Client: What is the target, and where does the binder sit?

Consultant: It is a bacterial 4Fe-4S Mo/W bis-MGD-type domain-containing protein, possibly just one domain of it. A nanobody is modelled against a stretch of strand and loop beside a helix. Nothing here is measured: all structures and binding effects are computed.

Client: I number each chain sequentially, without an antibody scheme.

The target: MEKRDLTCIGCPLGCQITVTMENGEVTDVKGNTCPRGDKYAREEVTNPTRVVTSIVKVEGGNLAAVSVKTKDVIPKGKIFDILDEIKPVVVKAPVKIGDVIVPNVAGTGVDVIATKNIQAV

The starting nanobody: DVQLQESGGGLVQAGGSLRLSCAASGSVSSFNFMGWWRQAPGKEREFVARIDKKGKTRLADSVKGRFTISIDSAENTLALQMNRLKPEDTAVYYCFAIDGTQYWGQGTQVTVSS

Structure prediction before any mutation:
């Protein structure tokens, strides 16, 4: 049996939530004042997600690098795999905002996209 | 400008196999990624598979174990071997290539009958 303490981020109250787990599964959630807190706590302890941002090297551009992000949230446990797939990528200018830099990064079903325009020189 | 041309689509019975090819006007080894997307009628485009410069592949879970993606450097083509085809694999399959810019082919129809 494992207990995890969280602060709910779903509202200004900042409820202190205790999640009880057995064998990696949630068995109880206490301390939330609304259903949103219950849902947040269950998701955060079992399948936390994040947006990943990074930088990719650019050849032939007015800047040597372009900022990138995952188009949507990805499982937190995939962050290092995602960064490992981004690291060796070098793109050719021009780059437009929204361009797919890494499709289906780390098997997440989510693309890594450019967040800045880079002009060719 | 990069041009991509798919071939190998057609009608096949469930359980059958098809091999798609994508010819590129530039060197297939020069792209960060090449791969395949598909789109069934009335659905959003679905990622199928990709391969990088080092030959590392990723496939969608829905096709893993049934499809194989490869590059033939001698013929300068990208291939998708599709085995144990199901009716839900019916779609237009598009070849793509990425070097910063994303390039697409015109697509090839794959129809799997039950």
């Amino acid at each position: 049996m494992e207990k995890r303490d969280l602060t709910c981020i779903g509202c200004p109250l900042g409820c202190q939530i205790t999640v009880t787990m057995e064998n990696g599964e949630v068995t109880d959630v206490k301390g939330n004042t609304c259903p949103r807190g219950d849902k947040y706590a269950r998701e955060e302890v079992t399948n936390p997600t994040r947006v990943v941002t990074s930088i990719v090297k650019v050849e032939g551009g007015n800047l040597a690098a372009v900022s990138v992000k995952t188009k949507d949230v990805i499982p937190k446990g995939k962050i290092f795999d995602i960064l490992d797939e981004i690291k060796p990528v070098v793109v050719k200018a021009p780059v437009k905002i929204g361009d797919v830099i890494v499709p289906n990064v780390a098997g997440t079903g989510v693309d890594v996209i450019a967040t800045k325009n880079i002009q060719a020189v | 400008d990069v041009q991509l041309q798919e071939s190998g689509g057609g009608l096949v019975q469930a359980g059958g196999s098809l091999r798609l090819s994508c010819a590129a006007s530039g060197s297939v080894s020069s792209f960060n990624f090449m791969g395949w997307w598909r789109q069934a009628p009335g659905k959003e485009r679905e990622f199928v598979a990709r391969i990088d410069k080092k030959g590392k592949t990723r496939l969608a879970d829905s096709v893993k174990g049934r499809f194989t993606i490869s590059i033939d450097s001698a013929e300068n083509t990208l291939a998708l071997q599709m085995n144990r085809l199901k009716p839900e694999d019916t779609a237009v399959y598009y070849c793509f290539a990425i070097d910063g810019t994303q390039y697409w082919g015109q697509g090839t129809q794959v129809t799997v009958s039950s």

Would F96T with I98T hurt the binder's grip?

Consultant: Yes, predicted binding weakens. In the parent, our best design so far, both CDR3 residues rest on target P103, and I98 also meets target V100. The mutant has no reliable placement; small, polar threonines probably cover this nonpolar patch poorly.

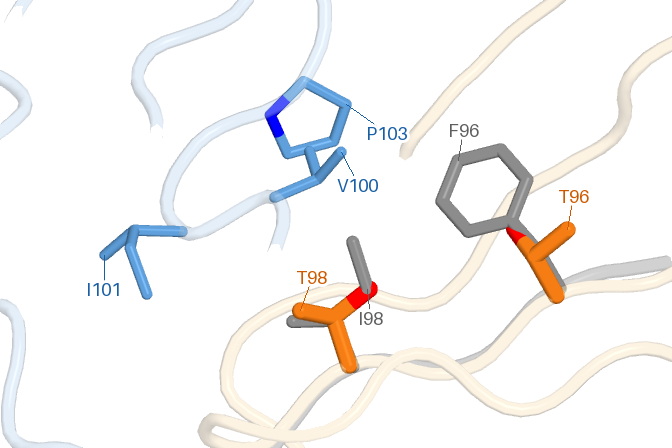
F96T and I98T near target V100 and P103, with old side chains gray, new ones orange and target residues blue. Throughout, dashed lines are the polar contacts of just the one model drawn; some don't hold up in repeat predictions, and the text doesn't count them.

Client: Sort F33H with I98H: stronger, weaker or unchanged?

Consultant: Much weaker, by prediction. F33 in CDR1 lies against target V89, V102 and P103, beside I98's patch. No convincing complex emerges, perhaps because histidines bring polar nitrogens onto a greasy surface.

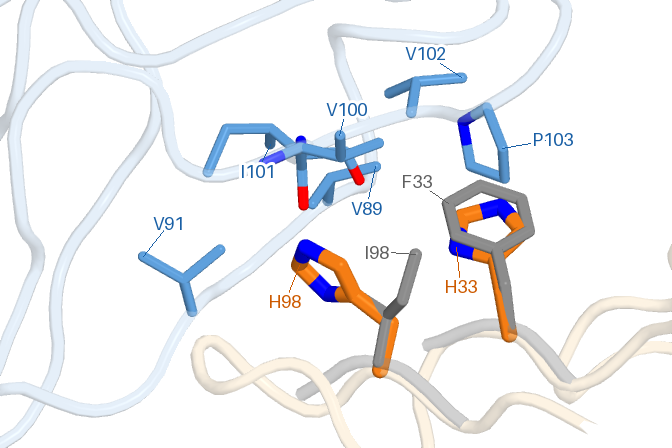
F33H and I98H overlaid on the parent's pose, near target V89, V100, V102 and P103.

Client: Is R50Y with G100K the better binder?

Consultant: No, predicted far worse, with no dependable pose. R50 in CDR2 forms a salt bridge with target E85 and hydrogen bonds to the target backbone at P103 and N104. Tyrosine lacks that charge, while lysine may crowd the spot where binder G100 skims the target.

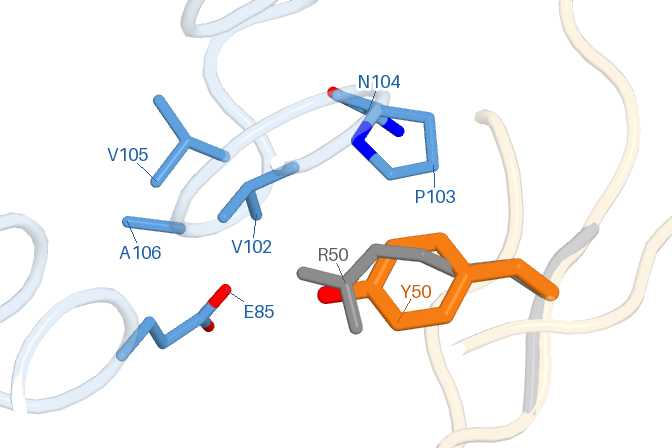
R50Y overlaid on the parent's pose, near target E85, P103 and N104.

Client: Is S30D with N32A likely to gain or lose affinity?

Consultant: Likely to gain, so this mutant becomes the parent. In CDR1, S30 has no steady contact, whereas D30 grazes target K92, possibly a favorable charge pairing. A32 gives up asparagine's hydrogen bond to the target's V90 backbone and only brushes V90 and V91. Neither change can claim sole credit.

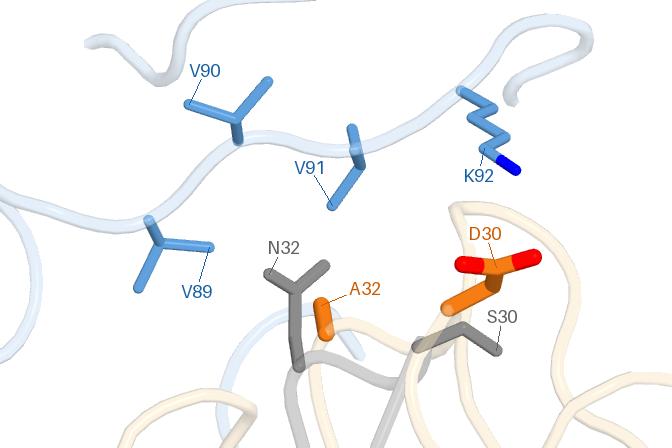
S30D and N32A near target V90, V91 and K92.

Client: Would F33I with G100Q hurt binding?

Consultant: Yes, severely in the prediction, and the pose becomes uncertain. Isoleucine stays hydrophobic but lacks the flat ring lying on target V89, V102 and P103. Glutamine may also need room that the binder's glycine does not.

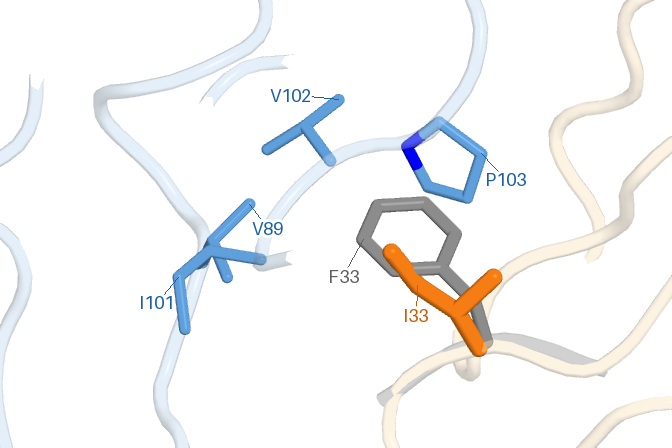
F33I overlaid on the parent's pose, near target V89, V102 and P103.

Client: Where does D30W with R50L fall: stronger, weaker or unchanged?

Consultant: Predicted much weaker, without a trustworthy pose. Leucine can neither pair with target E85 nor donate a side-chain hydrogen bond to the P103 backbone, a plausible cause. The bulky tryptophan near target K92 could also contribute.

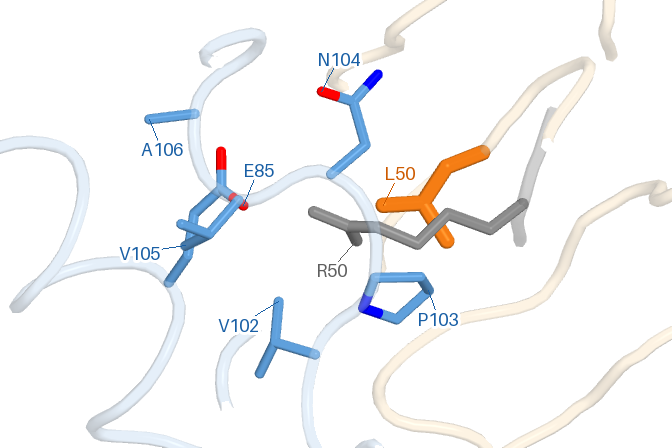
R50L near target E85, P103 and N104.

Client: Does R58I with D99Q bind better?

Consultant: No, predicted comparable, so the parent stays. R58 in CDR2 bridges to target E85 and lies against N104, A106 and G107; isoleucine hardly reaches that area. Q99 in CDR3 keeps the backbone-to-backbone hydrogen bond with target K92 and adds packing there. Either the bridge is dispensable or the changes offset each other.

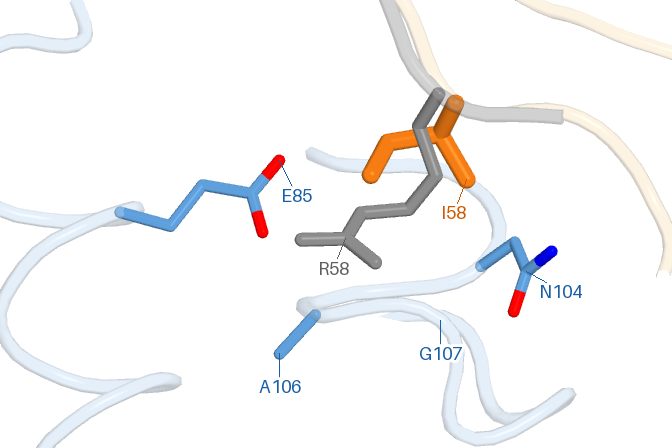
R58I near target E85, N104, A106 and G107.

Client: Would I98M with D99W gain or lose affinity?

Consultant: It is expected to lose a great deal, and no firm pose remains. Flexible methionine may fit target V100 and P103 less snugly than branched isoleucine, or tryptophan may disturb the backbone pairing with target K92.

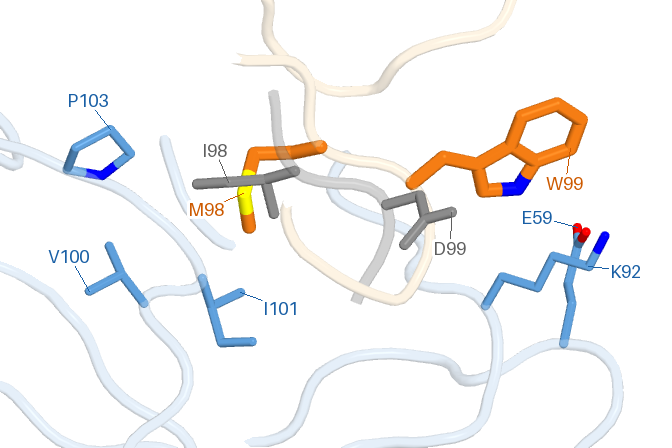
I98M and D99W near target K92, V100 and P103.

Client: Would F33Y with I98V loosen the grip?

Consultant: Yes, predicted binding drops sharply, with no settled placement. These modest changes add a hydroxyl and remove one carbon, but both residues bear on target P103 and neighboring valines, which suggests a close fit.

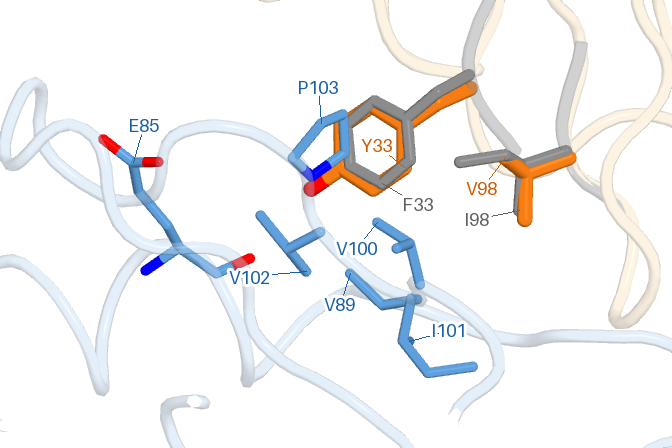
F33Y and I98V near target V89, V100, V102 and P103.

Client: Sort D30S with R58S: stronger, weaker or unchanged?

Consultant: Essentially unchanged in the prediction, and the parent stays. S30 grazes target K92 as aspartate does. S58 loses the bridge to target E85 and only brushes N104. Neither charge appears essential.

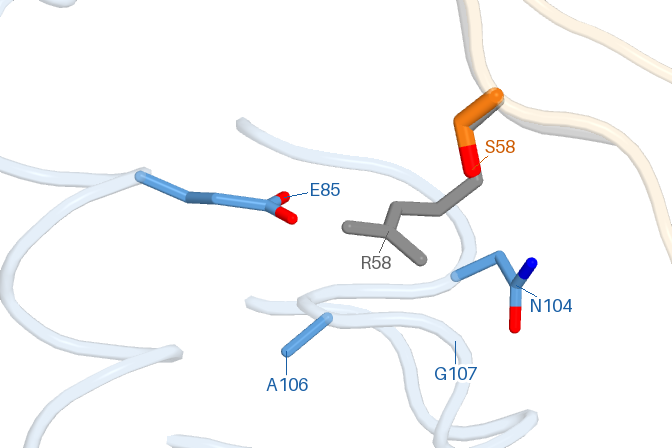
R58S near target E85, N104, A106 and G107.

Client: Is A32N with R58Q an improvement?

Consultant: No, predicted comparable, so neither is adopted here. N32 regains its hydrogen bond to the target's V90 backbone. Q58 trades the salt bridge and packing for a hydrogen bond to target N104, and framework F47 loses contact with target P103. Gains and losses may cancel.

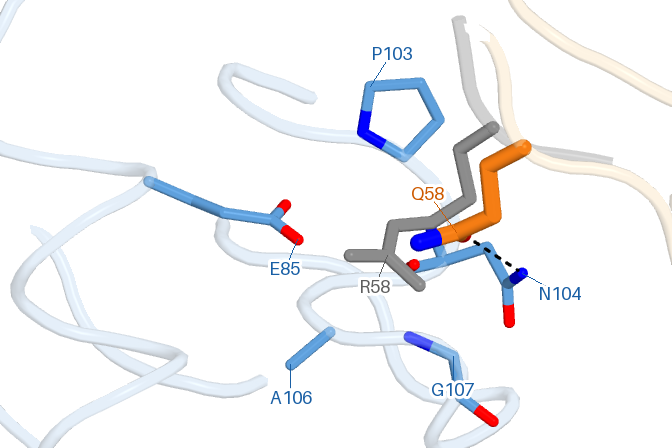
R58Q near target E85, N104 and A106.

Client: Assess D30W with F33L: affinity gained or lost?

Consultant: A heavy predicted loss, with the pose unresolved. Leucine may not replace the ring's broad contact with target V89, V102 and P103. Tryptophan near target K92 appears in an earlier weakened mutant too, so blame is uncertain.

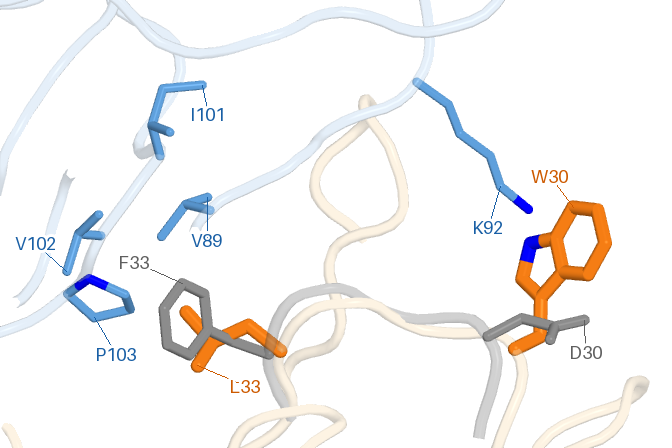
D30W and F33L overlaid on the parent's pose, near target V89, K92, V102 and P103.

Client: Would F33S with D99V hurt binding?

Consultant: Yes, greatly, by prediction, leaving no credible pose. Serine probably leaves the target's nonpolar patch uncovered. Valine could still offer its backbone to target K92, though its branching might distort the loop.

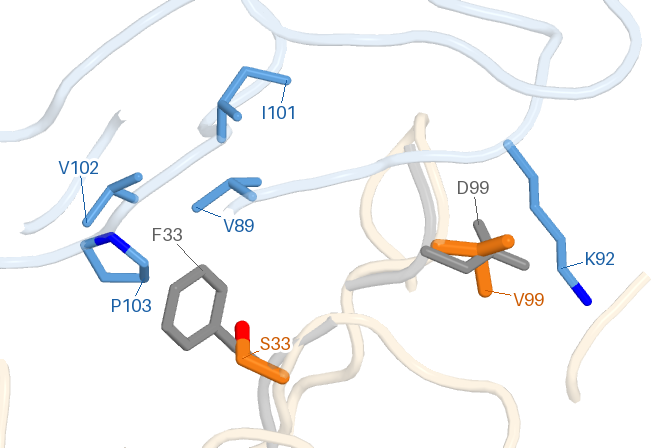
F33S and D99V near target V89, K92, V102 and P103.

Client: Which bin for R58Q with F96M: stronger, weaker or unchanged?

Consultant: Predicted stronger, and both changes carry forward. Q58 again swaps the E85 bridge for a hydrogen bond to target N104. M96 touches target P103 more lightly than phenylalanine, and binder F47 loses that contact. The earlier R58Q mutant holds level, hinting at methionine, but it also carries A32N. The contacts don't explain the gain.

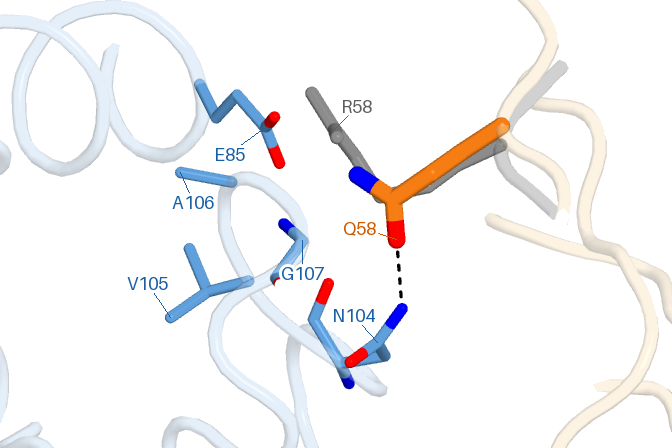
R58Q near target E85, N104 and A106.

Client: Is F33W with G100M the better binder?

Consultant: No, predicted far worse, with no clear pose. Tryptophan is aromatic but may be too large against target V89, V102 and P103. Methionine adds bulk where binder G100 passes near target K92 and I101.

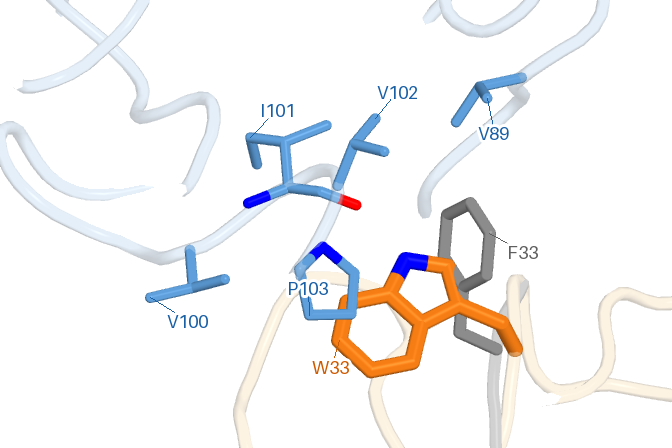
F33W overlaid on the parent's pose, near target V89, V102 and P103.

Client: Is S29D with R50K likely to gain or lose affinity?

Consultant: Likely to gain, and it becomes the parent. K50 keeps arginine's E85 salt bridge, along with its packing and backbone hydrogen bond at target P103. It adds a bond to the target's N104 backbone, while Q58 loses its own bond to N104. Position 29 in CDR1 has no steady contact either way, so lysine is the likelier contributor, though it is never tested alone.

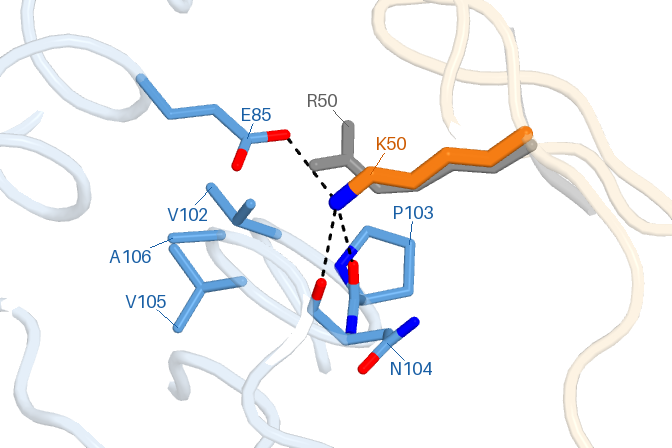
R50K near target E85, P103 and N104.

Client: Which design comes out best?

Consultant: That one, carrying S29D, S30D, N32A, R50K, R58Q and F96M. It has a confidently modelled interface and is predicted to bind far better than the start.

Its sequence: DVQLQESGGGLVQAGGSLRLSCAASGSVDDFAFMGWWRQAPGKEREFVAKIDKKGKTQLADSVKGRFTISIDSAENTLALQMNRLKPEDTAVYYCMAIDGTQYWGQGTQVTVSS

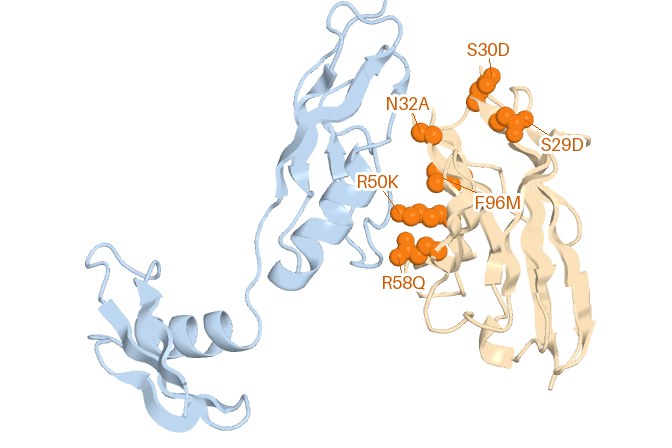
The final complex, target pale blue and binder pale orange, with side chains that differ from the start as orange spheres.

Client: So what does this target want?

Consultant: The predictions favor close hydrophobic packing around target P103 and valines V89, V100 and V102. On the binder, that means phenylalanine at 33, isoleucine at 98 and a nonpolar residue such as methionine at 96, supported by framework W37 and F47. They favor a positive hydrogen-bond donor at 50, lysine or arginine, facing target E85 and the P103–N104 backbone. Binder position 99 pairs its backbone with target K92 and can be aspartate or glutamine. Positions 32 and 58 are more forgiving.

Every mutant that replaces binder F33, I98 or G100, removes the charge at 50, or puts tryptophan at 30 has weaker predicted binding. Those changes are best avoided, though each comes paired with another, so their individual costs remain inferred.